# Side-chain swaps in a nanobody against a RelE/ParE toxin

The target was a type II toxin-antitoxin system RelE/ParE family toxin from an unclassified Caulobacter.

Target sequence: MSFTVSVSARAQTDVRRLDVQLSAHSPRAAARLGLLLENALDSLVEAPMRGRLVGRTAREINIPFGRSGYIIRYRVSGRRVIVTRIWHGLEDREP

Starting nanobody, numbered sequentially along its chain: EVQLVESGGGVVQPGGSLRLSCVASRIDFDDLVIAWYRQTPGNQRDWLATISDLGVTAYADSVKGRFTVSRDNAKNTVYLQMNSLRPEDTALYYCRDEFGGYWGQGTLVTVSS

In silico complex, binder last:
């Protein structure tokens, strides 16, 4: 049975924040970021352990885009992947 | 729709090198973000490296210093240069279009003495 991927309420808020921030500079880049993030999350169905372990169960992936990158934090429990946070690579990372 | 074709796999001795190619059949290649993954039988796919549309790279800890991802936009190609190969690098290697989620068919790398 394959892994399932879900996105927490906090991570959904993170995506909206990142979209607003980037759209202020480039609506086109914000749309491309949206697609990139969506497909990065879909990759966790096939590659749930792609992220570097950063705690007991928490993992992070770095997704390069343009001249920068984005961090997706998630955890794996059984065959479930739960995306908990998403940041721009230069942001302060708050729990 | 993006079509991706991997090539360059083969049999190599430990300590050897191979260069894999991922050729995209799309005119928008310069806008793509491409990643390399590998898979052994019975396991999930492991991410190895990603290269952004502007050439920014990221690597898995297991391959940093040994593998280099690069792109040649004139040839619609992303490369994975693999040096200091080890038997544990034996796998089927895939490239993936990180925007569309499309996978290539894979190219087999075997590292054995």
């Amino acid at each position: 049975m394959s892994f399932t991927v879900s996105v927490s309420a906090r991570a959904q808020t993170d995506v909206r924040r990142l979209d607003v921030q980037l759209s202020a500079h480039s609506p086109r880049a914000a749309a491309r970021l949206g697609l990139l993030l969506e497909n990065a999350l879909d990759s966790l169905v096939e590659a749930p352990m792609r992220g570097r372990l950063v705690g007991r169960t928490a993992r992070e992936i770095n997704i390069p885009f343009g001249r920068s990158g984005y961090i997706i934090r998630y955890r794996v429990s059984g065959r479930r992947v739960i995306v908990t946070r998403i940041w721009h690579g230069l942001e302060d990372r708050e729990p | 729709e993006v079509q991706l074709v991997e090539s360059g796999g083969g049999v190599v001795q430990p300590g050897g090198s191979l260069r894999l190619s991922c050729v995209a059949s799309r005119i928008d290649f310069d806008d793509l973000v491409i990643a390399w993954y590998r898979q052994t039988p019975g396991n999930q796919r492991d991410w190895l490296a990603t290269i952004s549309d502007l050439g920014v790279t990221a690597y898995a800890d297991s391959v940093k210093g040994r593998f280099t991802v690069s792109r040649d936009n004139a040839k619609n190609t992303v490369y994975l240069q693999m040096n200091s190969l080890r038997p544990e690098d034996t796998a089927l290697y895939y490239c993936r279009d990180e925007f569309g989620g499309y996978w290539g068919q894979g190219t087999l790398v075997t590292v054995s003495s």

All structures and outcomes here were computed predictions, and binding was never measured.

## 1. D31E and R96L

In the starting nanobody, the first template, Asp31 of CDR1 formed a salt bridge with target Arg28 and a backbone hydrogen bond to target Arg32. Arg96 of CDR3 touched target Ser43 and hydrogen-bonded to the backbone of target Asn39.

With D31E and R96L, the variant scored far below the template and was set aside. It could not be placed reliably on the toxin, so its contacts were unknown. Leucine's side chain cannot donate a hydrogen bond, which may have mattered.

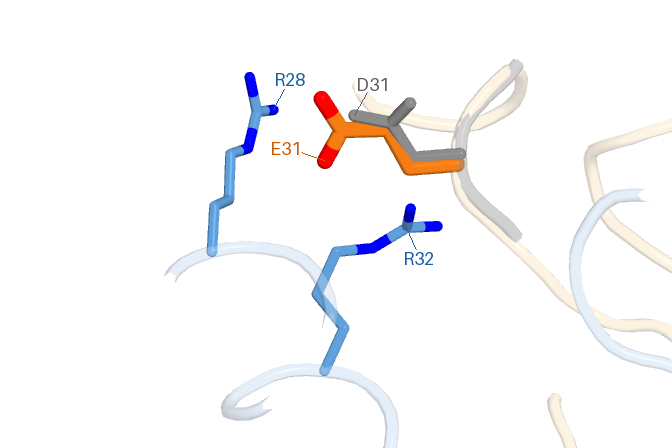
D31E overlaid on the template's pose, with the old side chain gray, the new one orange, and target Arg28 and Arg32 blue. In every panel, a dashed line is a polar contact in that particular model; the description keeps to bonds found in a majority of the models.

## 2. V33L and F99D

Binder Val33 rested against target Leu36. Phe99 of CDR3 lay among target Arg32, Leu36 and Phe65, its backbone hydrogen-bonded to target Asn39.

Together, V33L and F99D were predicted to be strongly deleterious, and no dependable complex emerged. Burying a charged aspartate in such oily surroundings was a plausible cost.

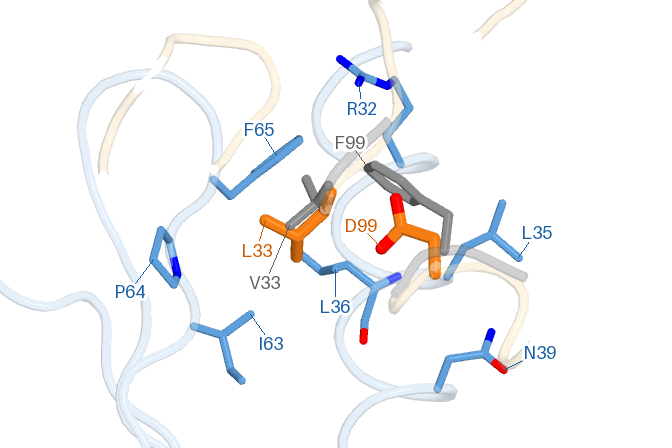
F99D and V33L overlaid on the template's pose, near target Arg32, Leu36, Asn39 and Phe65.

## 3. S52Y, T57P, F99M and G100P

Ser52 of CDR2 touched target Pro64 and Phe65 and hydrogen-bonded to the backbone of target Gly66. Binder Thr57 and Gly100 only grazed target Pro64 and Asn39, respectively, while binder Phe99 met the hydrophobic patch.

Swapping all four left the variant far below the template, with an uncertain binding mode. The prolines may have distorted the binder's backbone, or tyrosine may have crowded the target loop.

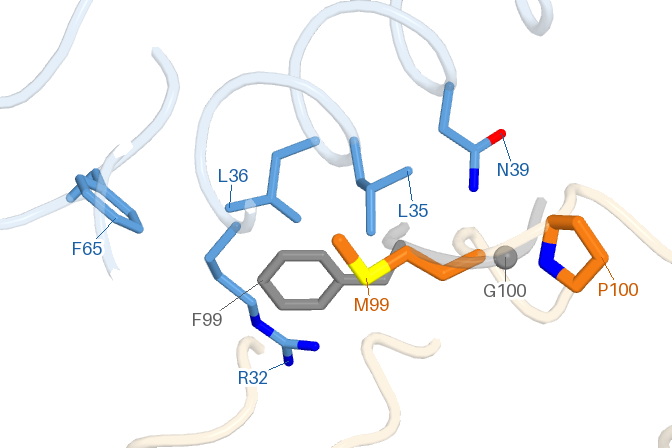
F99M and G100P beside target Arg32, Leu35, Leu36, Asn39 and Phe65.

## 4. L54S and G100N

L54S shortened a CDR2 leucine lying along target Gly66 and Arg67, and G100N added a side chain near target Asn39.

The pair was predicted to be highly deleterious. No trustworthy contacts were available to distinguish two possible causes, lost nonpolar surface in CDR2 and lost glycine flexibility in CDR3.

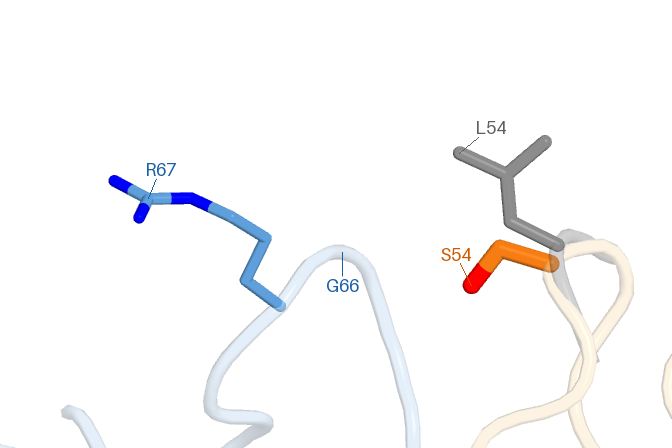
L54S beside target Gly66 and Arg67.

## 5. S52Q and R96K

S52Q lengthened the binder serine bonded to target Gly66. R96K kept the positive charge beside target Asn39 and Ser43.

This variant scored far below the template, and its placement was unresolved. Keeping polarity or charge need not keep geometry: glutamine may have overshot serine's partner, and lysine offers fewer hydrogen-bonding directions than arginine.

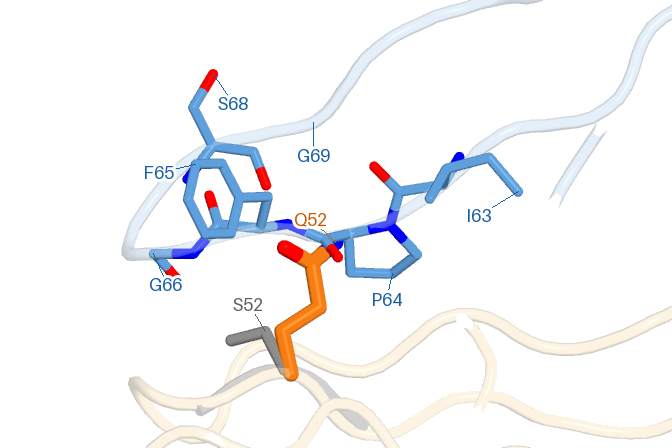
S52Q overlaid on the template's pose, near target Pro64, Phe65 and Gly66.

## 6. D31G, E98T, F99P and G101S

Binder Asp31 and Glu98 formed salt bridges with target Arg28 and Arg50, respectively. Binder Phe99 covered target Leu36, and binder Gly101 brushed target Asn39.

The four swaps were predicted to be severely deleterious, leaving no credible pose. Removing two acids and a large hydrophobic side chain probably stripped away too much at once.

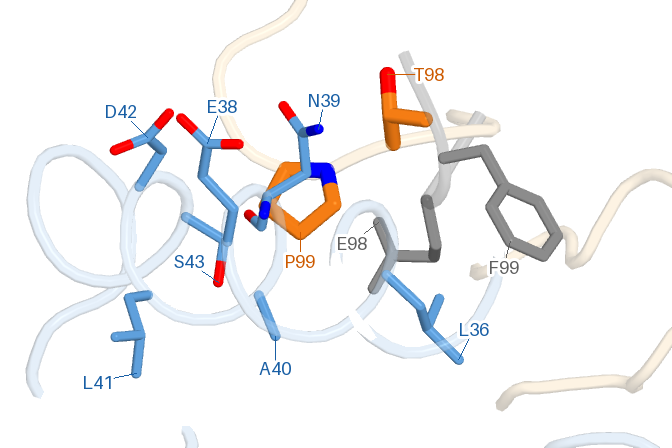
F99P and E98T overlaid on the template's pose, near target Leu36, Asn39 and Ser43.

## 7. V56A and E98L

V56A trimmed a CDR2 valine that touched target Pro64 and Arg67. E98L replaced the acid paired with target Arg50.

The result scored far below the template and had no reliable fit. Leucine cannot balance arginine's charge, a possible explanation, although this variant alone could not separate the swaps.

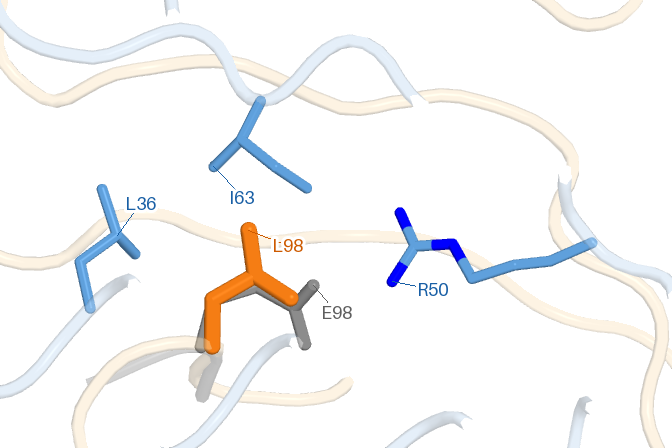
E98L overlaid on the template's pose, near target Leu36, Arg50 and Ile63.

## 8. D31I, S52I, L54M and F99Y

These swaps spanned all three binder CDRs, where Asp31 met target Arg28, Ser52 and Leu54 lined the target loop around Gly66, and Phe99 touched target Leu36 and Phe65.

A strongly deleterious effect was predicted, with the interface left undefined. Isoleucine could supply neither the charge at 31 nor the hydroxyl at 52, and either loss may have contributed.

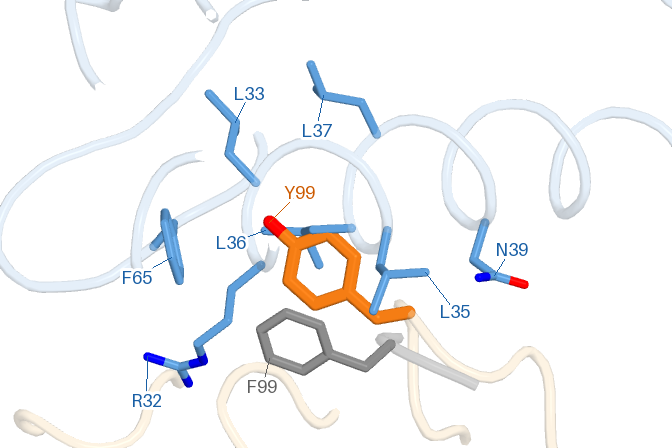
F99Y overlaid on the template's pose, near target Arg32, Leu35, Leu36 and Phe65.

## 9. D31Q, E98V, F99E and G101T

D31Q and E98V neutralized the partners of target Arg28 and Arg50. F99E replaced the ring against target Leu36, and G101T enlarged a glycine near target Asn39.

The variant scored far below the template, without a convincing orientation. It effectively moved negative charge from the arginines to a hydrophobic patch, probably a poor exchange.

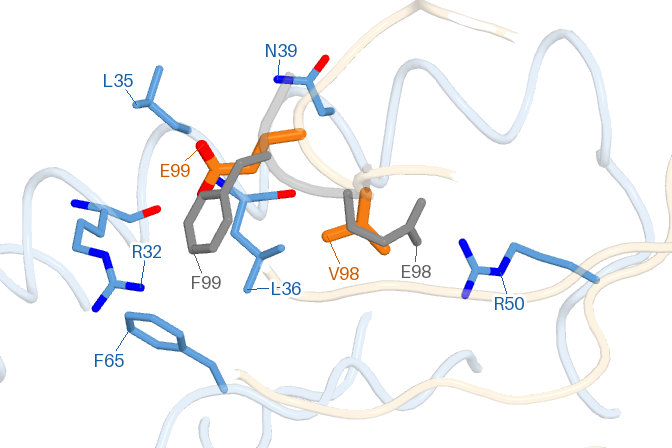
F99E and E98V overlaid on the template's pose, near target Leu36, Arg50 and Phe65.

## 10. D53R, L54I, E98Q and G100Y

Asp53 of CDR2 formed a salt bridge with target Arg32 and a hydrogen bond to the backbone of target Gly66. Binder Leu54 also touched that loop, binder Glu98 paired with target Arg50, and binder Gly100 skimmed target Asn39.

This combination was predicted to be highly deleterious. Its contacts could not be established, but repulsion between binder Arg53 and target Arg32 was one candidate cause.

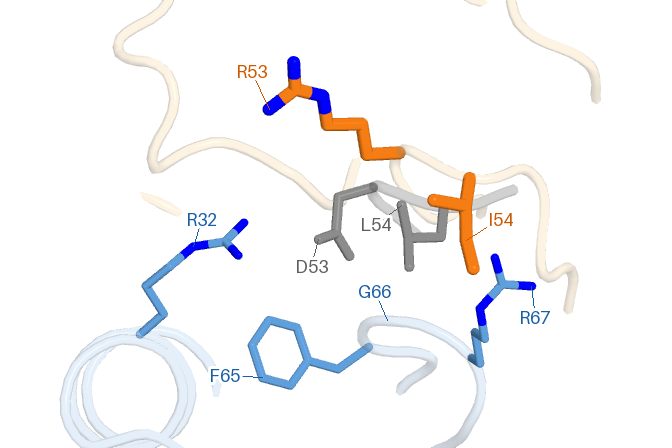
D53R and L54I overlaid on the template's pose, near target Arg32, Phe65, Gly66 and Arg67.

## 11. D31E and V56A

The template was still the starting nanobody. D31E lengthened the acid engaging target Arg28 and Arg32, and V56A shortened the valine against target Pro64 and Arg67.

This variant scored above the template and replaced it. Binder Glu31 kept both interactions, while binder Ala56 touched target Arg67 and Ser68, perhaps letting CDR2 settle differently against the loop. Neither swap could be credited alone, but their tolerance here pointed to R96L and E98L as the likelier problems in variants 1 and 7.

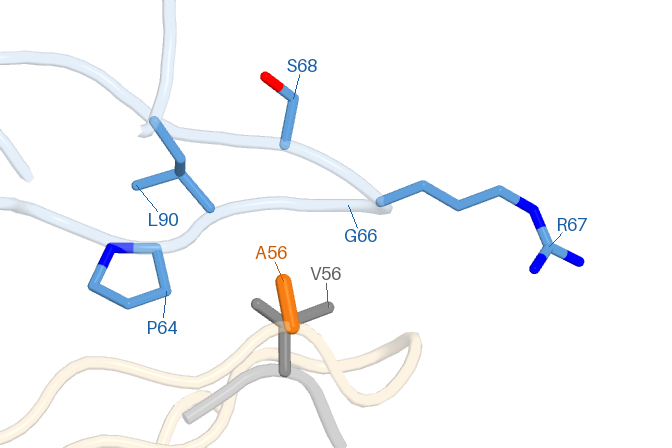
V56A beside target Pro64, Gly66, Arg67 and Ser68.

## 12. T50R, T57V, G100S and G101S

In the new template, Thr50 leaned on target Pro64, which binder Thr57 only brushed. Binder Gly100 and Gly101 made marginal contact with target Asn39.

With these four swaps, the variant scored far below the template and could not be positioned with confidence. The new arginine may have been too bulky beside the proline, or the serines may have restricted CDR3.

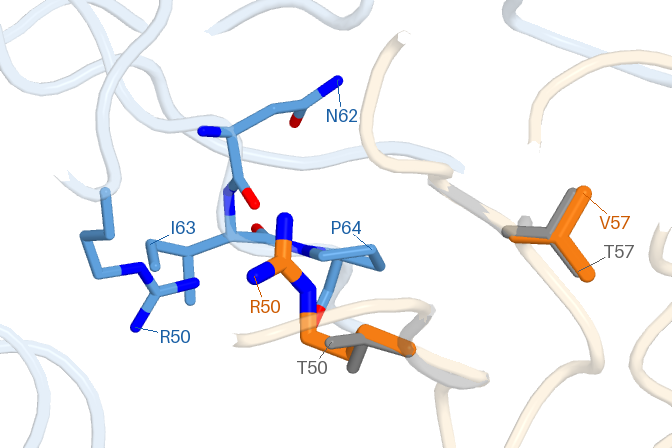
T50R and T57V overlaid on the template's pose, near target Arg50, Asn62, Ile63 and Pro64.

## 13. S52N, L54N, A56E and G101T

Binder Ser52, Leu54 and Ala56 together lined the target from Pro64 to Ser68, while binder Gly101 sat at the edge of target Asn39.

Their polar replacements were predicted to be strongly deleterious, and no clear binding mode remained. Glutamate might have paired with target Arg67, but close fit possibly mattered more than charge along this loop.

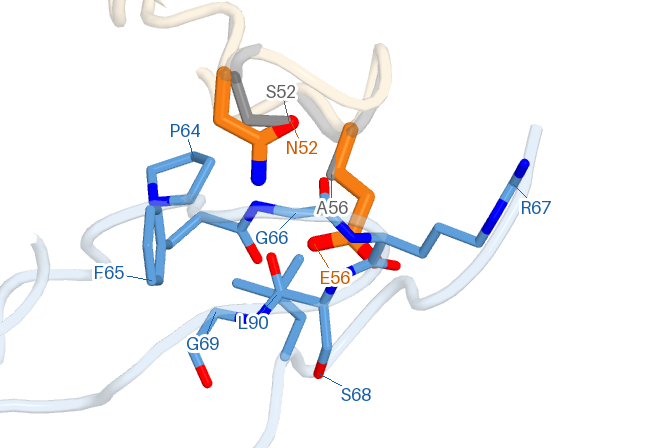
A56E and S52N overlaid on the template's pose, near target Pro64, Gly66, Arg67 and Ser68.

## 14. V33I and G55S

V33I added a carbon to the CDR1 side chain touching target Leu36. G55S replaced a CDR2 glycine that scarcely reached target Gly66.

The variant scored below the template and was not kept. Binder Ile33 touched both target Leu36 and Phe65, while binder Ser55 made no consistent contact. Binder Arg96 and Trp103 also regained contact with target Ser43 and Glu46, respectively. These gains did not explain the decline; losing glycine may have strained the CDR2 turn.

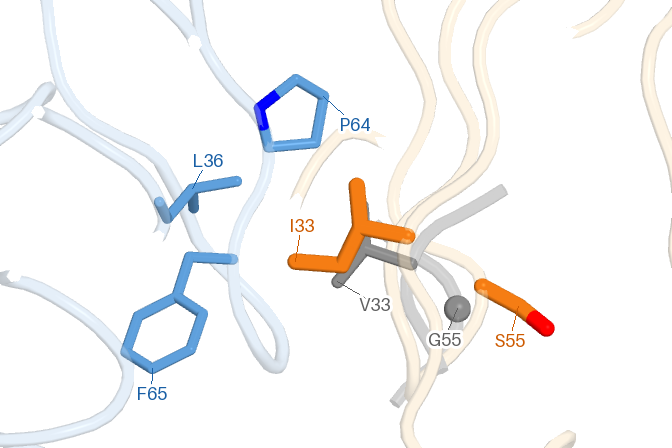
V33I and G55S with target Leu36, Pro64 and Phe65.

## 15. V33Q, S52L, D53E and G101Q

In the template, Val33 touched target Leu36, Ser52 and Asp53 hydrogen-bonded to target Gly66, Asp53 also paired with target Arg32, and Gly101 grazed target Asn39.

The prediction for these swaps was strongly deleterious, with no dependable structure of the complex. A polar amide at 33 and an oily leucine at 52 each reversed the local chemistry, which could have spoiled the fit.

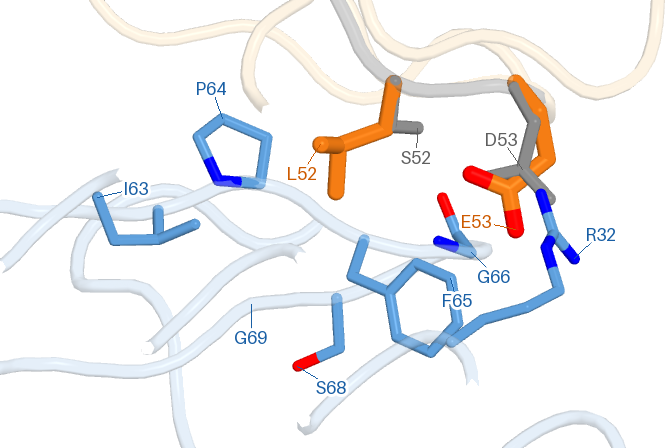
S52L and D53E overlaid on the template's pose, near target Arg32, Pro64, Phe65 and Gly66.

## 16. E31D, D53E, T57I and F99I

E31D restored the original partner of target Arg28, and D53E lengthened the acid linking target Arg32 and Gly66. T57I changed a residue on the fringe of target Pro64. F99I replaced the ring against target Arg32, Leu36 and Phe65.

Scoring far above the template, this variant took its place. Binder Ile99 touched target Arg32, Leu35 and Leu36 and kept the backbone hydrogen bond to target Asn39. Binder Glu53 held target Gly66 but lost the salt bridge, and binder Val33 lost target Leu36. Contacts at binder positions 31 and 57 were unchanged. Branched isoleucine may have suited the helix's leucines better than a flat ring, though no swap was tested alone.

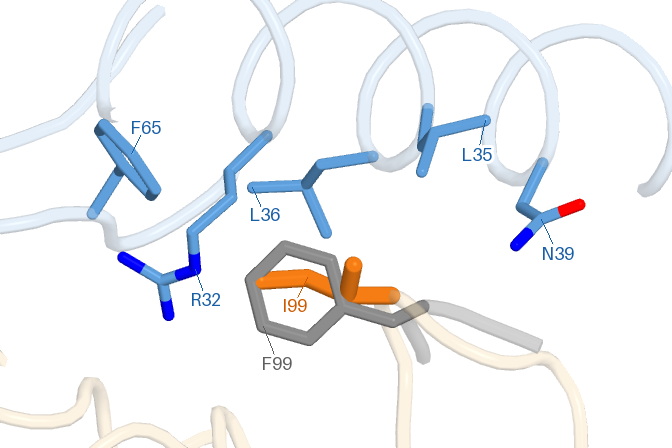
F99I beside target Arg32, Leu35, Leu36, Asn39 and Phe65.

## 17. E53D, L54F, I57A and I99F

E53D and I99F reverted the residues meeting target Gly66 and the helix around target Leu35. L54F enlarged the side chain along target Gly66 and Arg67, and I57A trimmed one grazing target Pro64.

This set was predicted to be highly deleterious and was dropped. Binder Asp53 recovered its salt bridge with target Arg32 and touched target Phe65, while binder Phe99 traded target Leu35 for Phe65. Binder Phe54 and Ala57 kept their predecessors' contacts. Binder Gln44, Arg96 and Glu98 re-engaged target Pro48, Asn39 and Arg50, respectively, but binder Ala56 lost target Arg67 and Ser68. A poorer fit at the helix or loop may have outweighed the restored salt bridges.

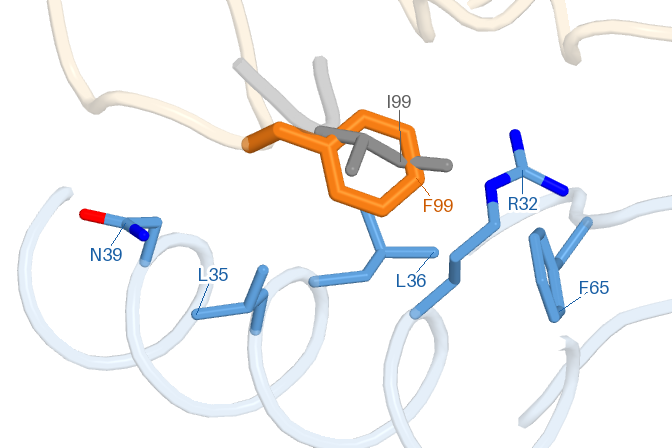
I99F beside target Arg32, Leu35, Leu36, Asn39 and Phe65.

## 18. I57V and I99W

I57V shortened the binder side chain near target Pro64. I99W put a double ring where isoleucine met target Arg32, Leu35 and Leu36.

The variant scored far below the template, and its pose was unreliable. Since position 57 had so little contact, tryptophan's bulk seemed the likelier cause.

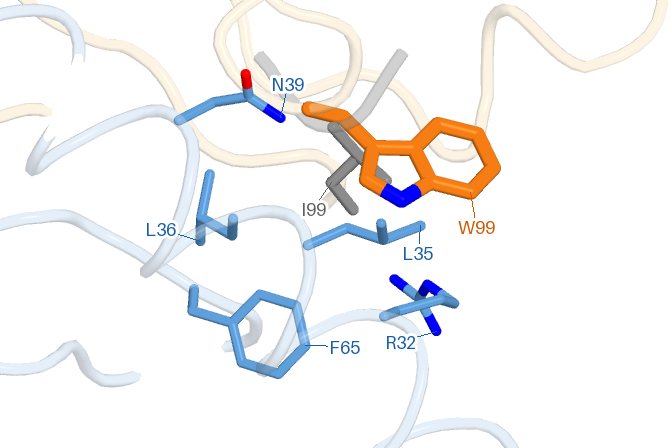
I99W beside target Arg32, Leu35, Leu36, Asn39 and Phe65.

## What the predictions favored

Variant 16 was the best design and scored far above the starting nanobody, from which it differed by D53E, V56A, T57I and F99I.

Final sequence: EVQLVESGGGVVQPGGSLRLSCVASRIDFDDLVIAWYRQTPGNQRDWLATISELGAIAYADSVKGRFTVSRDNAKNTVYLQMNSLRPEDTALYYCRDEIGGYWGQGTLVTVSS

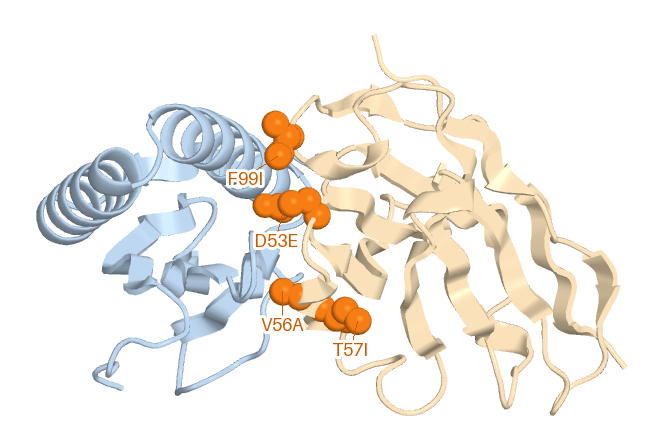
The final complex, with the target pale blue, the binder pale orange and the side chains changed from the start as orange spheres.

Its confidently predicted interface centered on a target helix and loop. Against the helix, the predictions favored an acid at binder position 31, facing target Arg28, and a medium-sized hydrophobic residue at 99, facing target Arg32, Leu35 and Leu36. The backbones of binder Glu98 and Ile99 held target Asn39.

Along the target's Pro64 to Ser68 stretch, they favored a compact CDR2: Thr50, a small hydrogen-bonding Ser52, an acid at 53, Leu54, and alanines at 56 and 58. In the framework, Trp47 lay against target Arg50 and Asp61 formed a salt bridge with target Arg52.

The changes to avoid were larger residues at binder position 52, an acid or tryptophan at 99, arginine at 50 or 53, and replacement of Arg96, Glu98 or the glycines at 55, 100 and 101. All came alongside other swaps, so each warning remained an inference. Overall, the predictions appeared to favor snug fit over extra contacts or salt bridges.